The target is 7,8-dihydroneopterin aldolase from Mucilaginibacter, an enzyme of folate biosynthesis. The site centers on a β-strand running from Ala108 to His117, with loops at both ends and a neighboring helix carrying Glu72, Gln76, Asp80 and Lys83.

Target sequence: MVKVALQGVKFFAYHGFYPEEQVLGNHFIIDVSVEFPQQHHYSDDEIAHTINYEQLYAMVDTEMCHTRKLLETVVQGIIDRVKVAYTFAEIIKVSITKQNPPLAGEVAASFIQITYHKPNDDLQ

Starting 68-residue minibinder: QRTEEEEEEDREWYEIRYQFIVKRGGKPYFFEAPARVPSDDEEDRAAFRRFFKAFLLRELARLLKKSQ

Predicted starting complex, target first:
């Protein structure tokens, strides 16, 4: 199993349930990881044999530009894009951290992570 | 190793994790709970996520109050 990840990707974006959030914006941190079987030996120095970091970043950026009320929707949207682009992916993990959420003042950040697990296909 | 449950499902599945980072007394405190989402139907997954999130937010509110 090979793992490719983007960690600590920072965005200023306008996701939020309350209208004030969608006007003022907030700071978010995105983490994405994708696990997949090695398809070739590493001596094949070709981008088509692994996950393209630029494409992965672009998928995240696109979803972060679509203002959503629920952060779960953002996270699921990123997972869905990765699933379509990299059908060989077995595990896709995406998290979003919202700094200073509109909760009790003691809450410094909120974090949501969704992990996708590919089915065992072709063995049935 | 695969469990019998994993072998019997052979379908895609999702796990969701919520964390809240709470600062009390100058130190960060984590409130978190993982949950396996019980269905491959998106409407059922969304309904479960709403229920689970609401439960966690209620428990977070209880934690933030001293009279619990």
């Amino acid at each position: 199993m090979v793992k490719v990840a983007l960690q600590g990707v920072k965005f200023f974006a306008y996701h939020g349930f309350y209208p004030e959030e969608q006007v003022l914006g907030n700071h978010f941190i995105i983490d994405v990881s994708v696990e997949f079987p090695q398809q070739h030996h590493y001596s094949d120095d070709e981008i088509a044999h692994t996950i393209n970091y630029e494409q992965l970043y672009a998928m995240v950026d696109t979803e972060m530009c679509h203002t959503r009320k629920l952060l779960e929707t953002v996270v699921q949207g990123i997972i869905d894009r990765v699933k379509v682009a990299y059908t060989f992916a077995e595990i896709i993990k995406v998290s979003i951290t919202k700094q200073n959420p509109p909760l009790a003042g003691e809450v410094a950040a909120s974090f949501i992570q969704i992990t996708y697990h590919k089915p065992n296909d072709d063995l049935q | 190793q695969r469990t019998e449950e994993e072998e019997e499902e052979d379908r895609e599945w999702y796990e969701i994790r919520y964390q809240f980072i709470v600062k009390r007394g100058g130190k960060p405190y984590f409130f978190e709970a993982p949950a396996r989402v019980p269905s491959d139907d998106e409407e059922d997954r969304a309904a479960f996520r709403r229920f689970f999130k609401a439960f966690l937010l209620r428990e977070l509110a209880r934690l933030l109050k001293k009279s619990q």

All structures here are computed, and every binding outcome is a prediction drawn from them, not a measurement. The binder pairs its first strand with the target's strand, while its second helix reaches toward target Glu72. Edited residues always belong to the binder, and the residues they contact belong to the target. Each variant is built on, and compared with, the current lead, initially the starting design.

The first variant is Arg17→Leu. Arg17, in the binder's strand, lies against Phe111 and makes a backbone hydrogen bond with Gln113. As far as predicted binding goes, the edit is strongly detrimental. The model cannot place the binder reliably. Leucine could make the same backbone bond and suits an aromatic neighbor, so the contacts don't explain the loss.

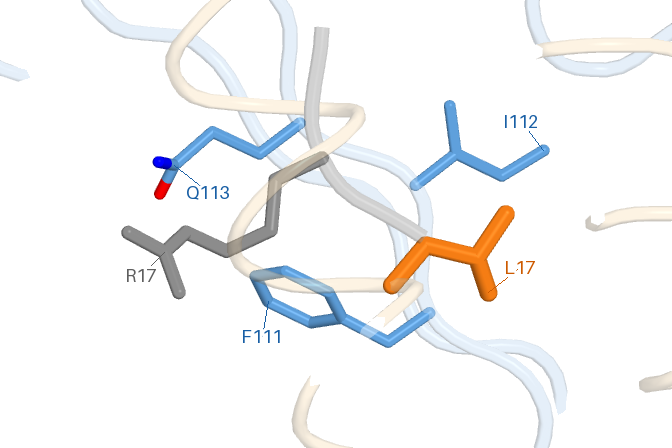
Arg17→Leu overlaid on the earlier pose near target Phe111 and Gln113, with the old side chain gray, the new one orange and target residues blue. Here and below, any dashes link polar atoms that lie close in one sampled model; the text counts only contacts that most of the models share.

Next is Tyr14→Ile/Leu64→Lys. Tyr14 hydrogen-bonds to Lys83 and rests on Ile114 and Tyr116, while Leu64, in the second helix, touches Glu106. The double mutation is predicted to severely compromise affinity. No dependable complex emerges. Isoleucine lacks tyrosine's reach and hydroxyl, although either edit could be responsible.

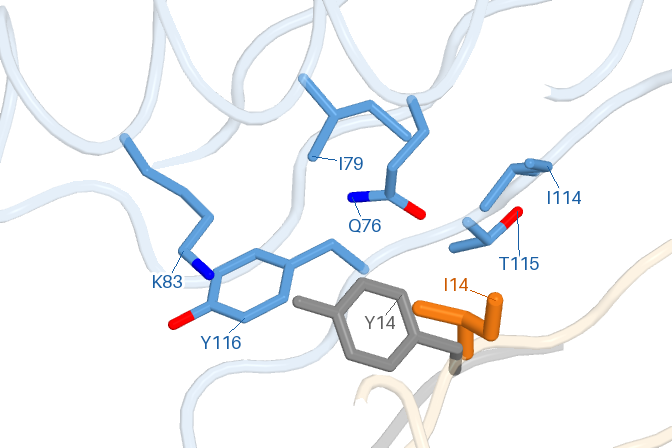
Tyr14→Ile near target Lys83, Ile114 and Tyr116.

Lys23→Arg changes a strand residue that bonds to Glu106 through its backbone and leans on Ala108. The model expects binding to hold, and the lead stays as it is. Arginine keeps both contacts, which suggests that either long, basic side chain serves here.

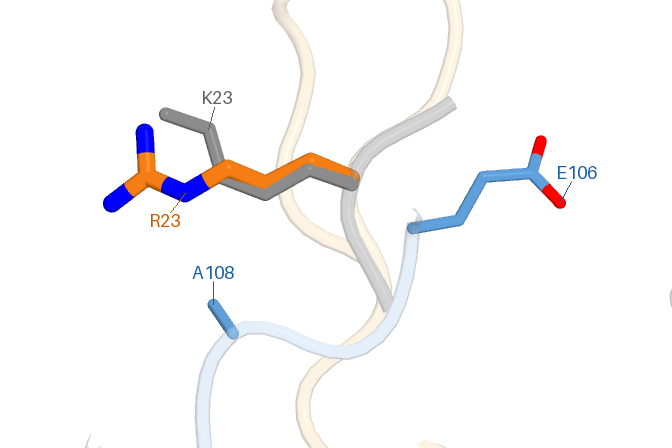
Lys23→Arg beside target Glu106 and Ala108.

Ile21→Thr/Lys23→Arg/Arg24→Val repeats that edit with two others. Ile21 makes backbone bonds with Ala108 and Ala109 and covers the latter, and Arg24 forms a salt bridge with Glu106. For predicted binding, the combination is highly detrimental. The binder's position becomes uncertain. Since Arg23 is tolerated alone, suspicion falls on the more polar residue at 21, the lost charge at 24, or both.

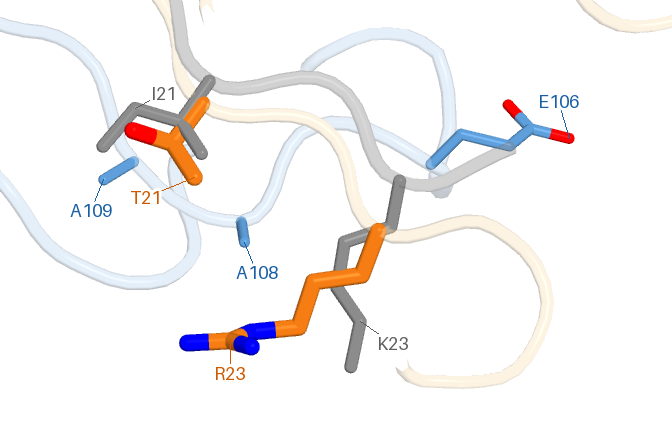
Ile21→Thr and Lys23→Arg with target Glu106, Ala108 and Ala109.

Glu15→His/Arg17→Tyr/Val22→Asn alters three strand positions. Glu15 pairs with the backbone of Thr115, Arg17 meets Phe111 and Gln113, and Val22 touches Glu106. These mutations sharply reduce modeled affinity, leaving no trustworthy pose. Asparagine favors β-structure less than valine does and may loosen the strand, but no edit is isolated.

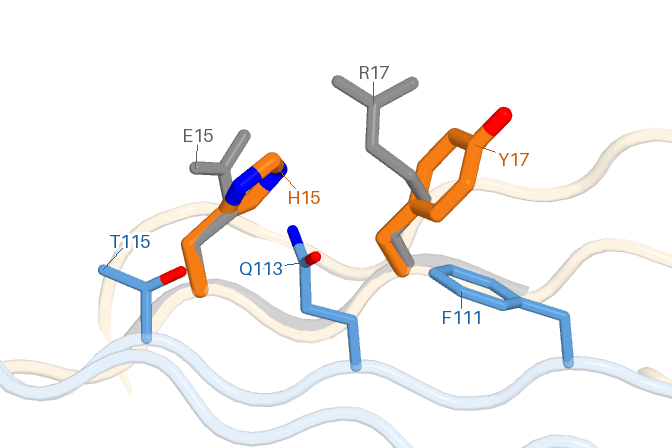
Arg17→Tyr and Glu15→His opposite target Phe111, Gln113 and Thr115.

Tyr14→Lys replaces just the ring that spans Lys83, Ile114 and Tyr116. The model expects binding to fall steeply and finds no convincing arrangement. Losing the ring and hydroxyl probably matters, as it may with isoleucine, and lysine also brings a positive charge toward Lys83.

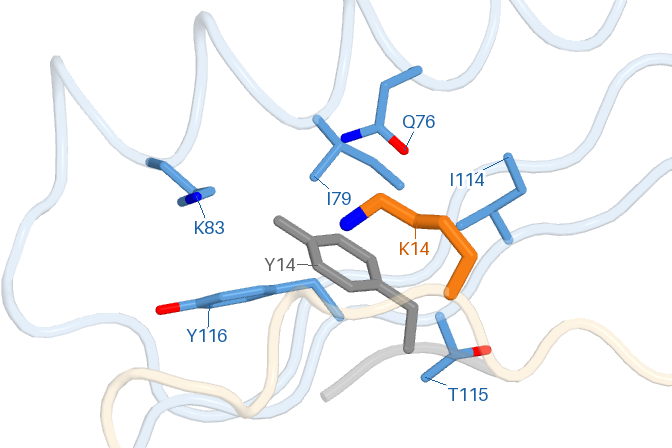
Tyr14→Lys overlaid on the earlier pose near target Lys83, Ile114 and Tyr116.

Gln19→Ile concerns a strand residue that both pairs with the backbone of Phe111 and touches its side chain. In the prediction, this edit is beneficial, and the variant becomes the current lead. Both contacts remain. Isoleucine is probably a better nonpolar partner for the ring, and its β-branched shape favors a strand.

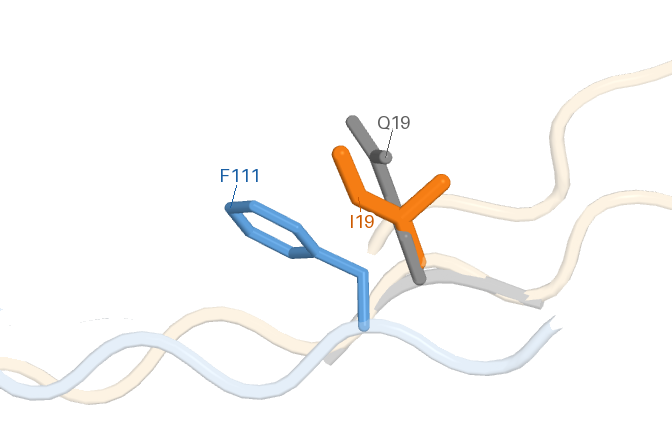
Gln19→Ile against target Phe111.

Lys53→His changes a second-helix residue that lies against Glu72 and forms a salt bridge with it. The mutation badly compromises predicted affinity. The model no longer settles on a pose. Histidine is shorter and mostly neutral, so it may be unable to replace the salt bridge in these surroundings.

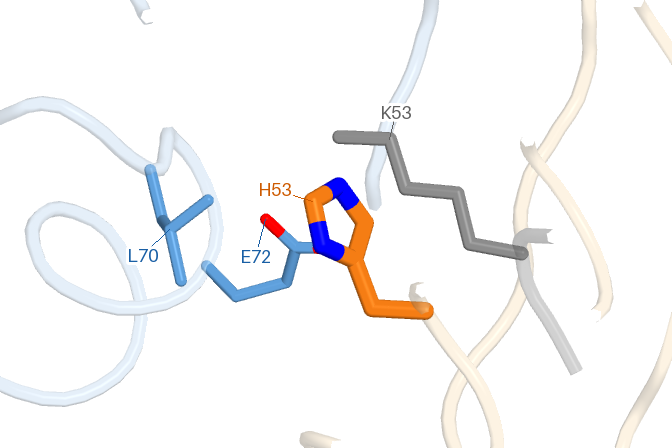
Lys53→His near target Leu70 and Glu72.

Glu9→Ser/Asp10→Gly sits in the loop before the binder's strand. In the current lead, Glu9 makes a backbone bond with Asn120, and Asp10 grazes Pro119 and Asn120. The model expects binding to rise, and both edits are carried forward. Ser9 only brushes Asn120, Gly10 stays peripheral, and Tyr14 loses its contact with Ile114, so the contacts don't account for the gain. A more flexible, less acidic loop may let the strand settle more easily.

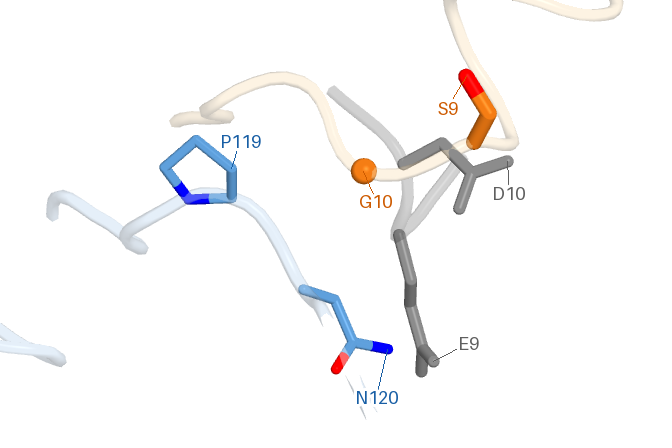
Glu9→Ser and Asp10→Gly near target Pro119 and Asn120, with the old binder overlaid on the new pose.

Trp13→Lys replaces a strand residue that pairs with the backbone of His117 and lays its ring against that residue. As far as modeled binding goes, this is very detrimental. No reliable complex is found. Lysine could keep the backbone bond, so the broad aromatic surface is the likelier loss.

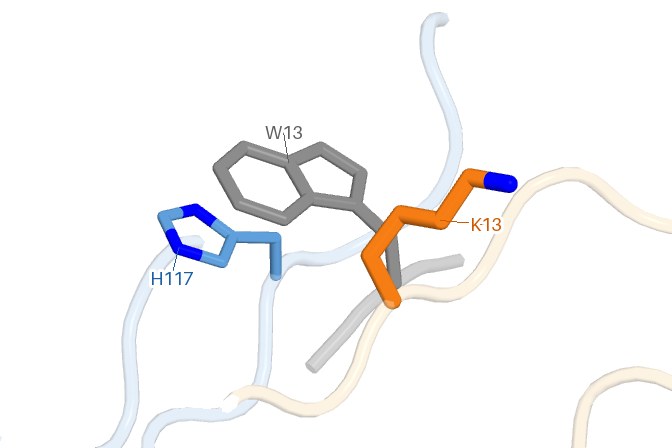
Trp13→Lys beside target His117.

Arg17→Leu/Tyr18→Ile/Lys53→His combines two earlier edits with a new one. Arg17 contacts Phe111 and Gln113, Tyr18 hydrogen-bonds to Glu72 and touches both it and Ile112, and Lys53 holds the salt bridge to Glu72. The triple mutation boosts predicted affinity and becomes the current lead. Leu17 keeps arginine's contacts, and Ile18 touches only Ile112. His53 now hydrogen-bonds to Glu72 and lies against both Glu72 and Ile112. Elsewhere, binder Tyr14 regains Ile114 and binder Arg49 reaches Gln76.

Shrinking residue 18 plausibly makes room for histidine to take over tyrosine's role. That remains an inference, but two edits that each fare badly alone, on earlier leads, are accommodated in this setting.

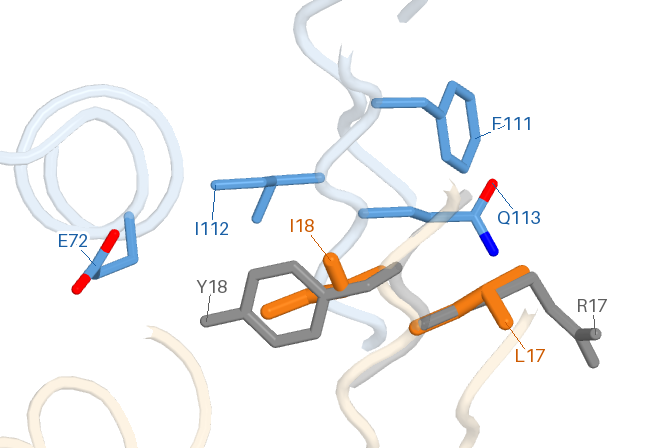
Arg17→Leu and Tyr18→Ile with target Glu72, Phe111, Ile112 and Gln113.

In Glu8→Ala/Arg11→Gly/Ile16→Leu, the first-helix residue Glu8 has no steady contact, loop residue Arg11 skims Pro119, and strand residue Ile16 sits against Ile112 and Ile114. The model expects binding to fall. Ala8 and Gly11 make only marginal contacts, and Leu16 merely grazes Ile112, Gln113 and Ile114, although Leu17 adds contact with Gln113. A looser fit at 16 is a plausible cause, but the other edits may contribute.

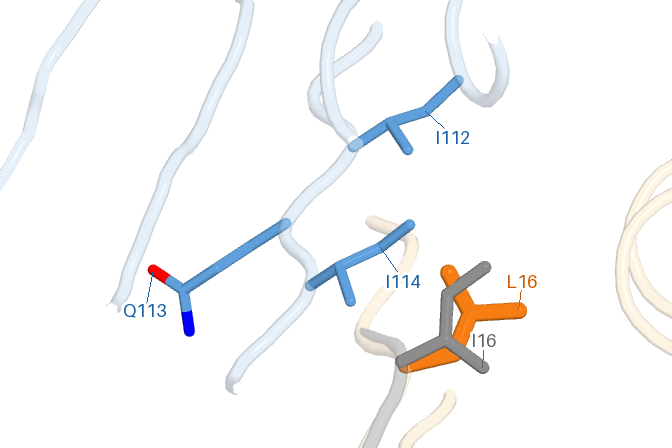
Ile16→Leu facing target Ile112, Gln113 and Ile114.

Glu12→Tyr/Tyr14→Phe/His53→Tyr involves three polar anchors. Loop residue Glu12 forms a salt bridge with Lys83 and touches Tyr116 and Pro119, Tyr14 also bonds to Lys83, and His53 bonds to Glu72. For computed binding, the set is severely detrimental, and the pose becomes unreliable. Lys83 loses both the carboxylate and the hydroxyl it was using, and Tyr53 may crowd Glu72, but these effects cannot be separated.

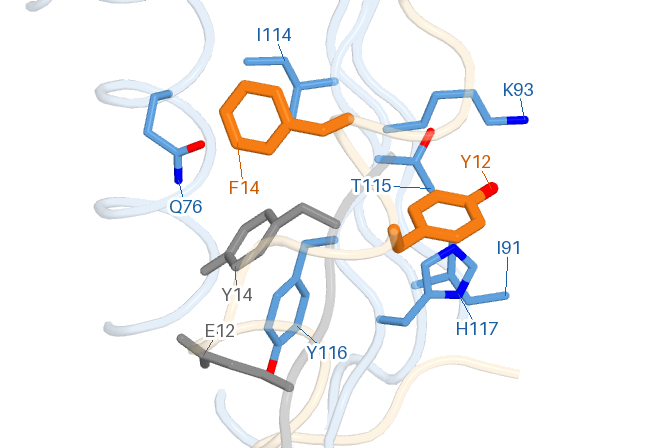
Tyr14→Phe and Glu12→Tyr overlaid on the earlier pose near target Ile114, Tyr116 and His117.

Arg24→Leu/Gly25→Asn lies at the end of the binder's strand. Arg24 rests against Glu106 and pairs with its charge, while loop residue Gly25 has no lasting contact. The mutations greatly compromise predicted affinity. Again there is no credible placement. As with Val24, the salt bridge is impossible, though replacing glycine could also disturb the turn.

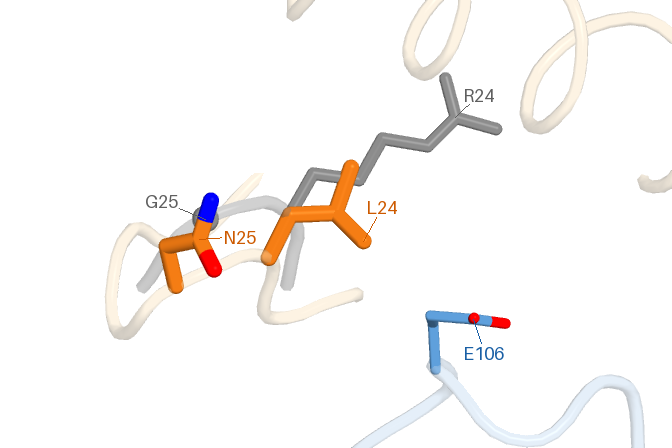
Arg24→Leu and Gly25→Asn near target Glu106.

Leu17→Arg/Ile21→Val/Arg50→Lys changes strand residues that lie against Phe111 and Ala109, respectively, and a second-helix residue touching Leu70. The model expects binding to hold, so the lead is unchanged. Arg17 keeps the backbone bond to Gln113 but loses Phe111, while Val21 and Lys50 preserve their predecessors' contacts. Leucine at 17 thus seems dispensable. Valine has nearly threonine's shape, hinting that nonpolar character matters at 21.

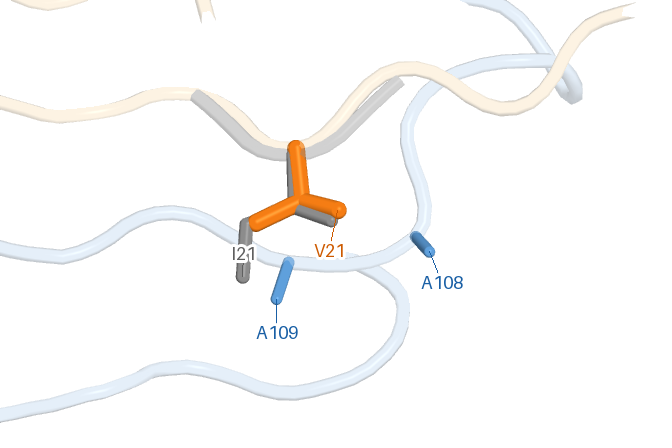
Ile21→Val opposite target Ala108 and Ala109.

Arg11→Gly/Val37→Tyr edits two loop residues: Arg11 only skims Pro119, and Val37 has no steady target contact. As far as predicted binding goes, the pair is strongly detrimental. Gly11 remains marginal, and Tyr37 brushes Gln76 and Ile114. Binder Phe20 and Leu64 gain contacts with Val107 and Glu106, respectively, but Ile16 and His53 both lose Ile112, and binder Glu42 comes near the like-charged Asp80. The bulky tyrosine may shift the binder, although Gly11 appears in two losing variants and could share the blame.

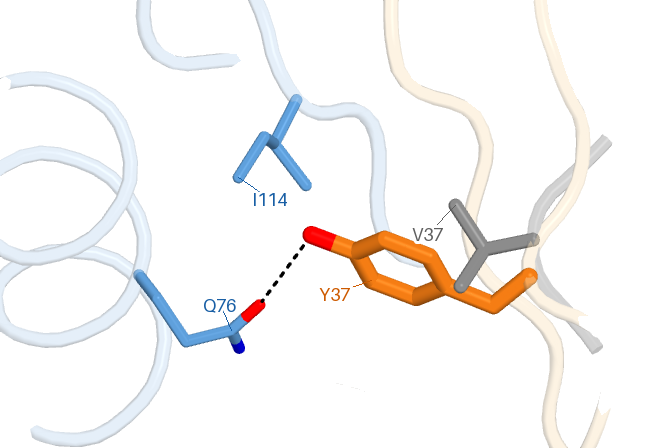
Val37→Tyr near target Gln76 and Ile114.

Phe20→Leu trims a strand residue that nestles against Leu103 and Ser110. The mutation is predicted to cut affinity drastically. The model cannot dock the variant convincingly. Leucine is still hydrophobic, so this spot probably needs the ring's size or flat shape.

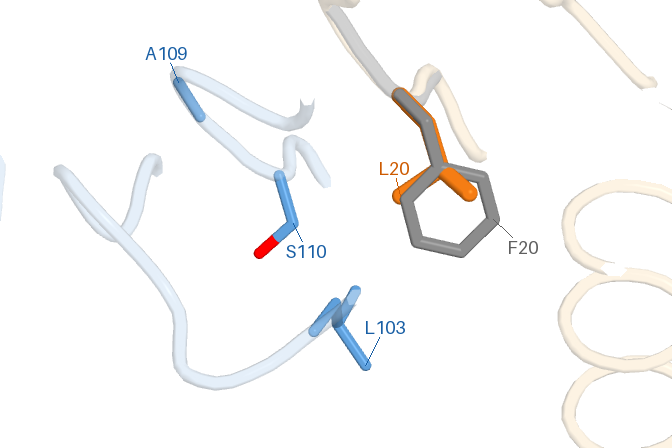
Phe20→Leu near target Leu103, Ala109 and Ser110.

The best design overall carries Glu9→Ser/Asp10→Gly/Arg17→Leu/Tyr18→Ile/Gln19→Ile/Lys53→His. It is predicted to bind far better than the start, with a confidently modeled interface.

Final sequence: QRTEEEEESGREWYEILIIFIVKRGGKPYFFEAPARVPSDDEEDRAAFRRFFHAFLLRELARLLKKSQ

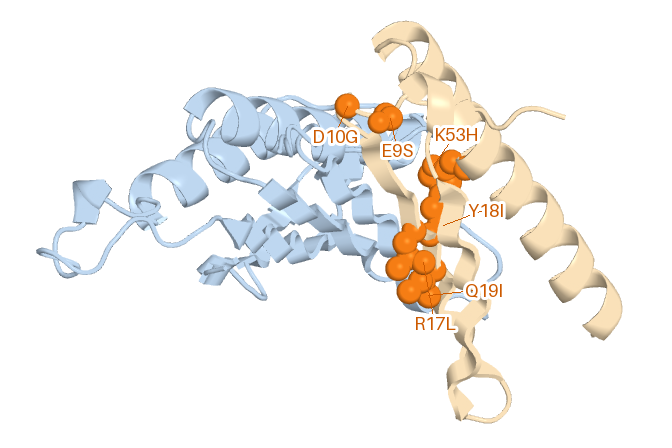
The final complex, with the target pale blue, the binder pale orange and side chains that differ from the start as orange spheres.

For this target, the predictions favor a binder strand that pairs through positions 13, 15, 17, 19, 21 and 23 with the target backbone from His117 to Glu106. Along it, they favor large aromatics at binder Trp13, Tyr14 and Phe20, facing target His117, Ile114 with Tyr116, and Leu103, respectively. Isoleucine at 19 suits target Phe111, and β-branched nonpolar residues at 16, 18 and 21 appear to suit target Ile114, Ile112 and Ala109.

The favored designs also give the target's charges partners: binder Glu12 and Tyr14 for Lys83, Arg24 for Glu106, and either Tyr18 with Lys53 or Ile18 with His53 for Glu72. Positions 23 and 50 appear to accept lysine or arginine, position 17 depends on context, and the loop does better with Ser9 and Gly10 together. The predictions argue against shrinking the aromatics or introducing His53 alone and, less certainly, against removing those polar partners, placing glycine at 11 or adding bulk at 37.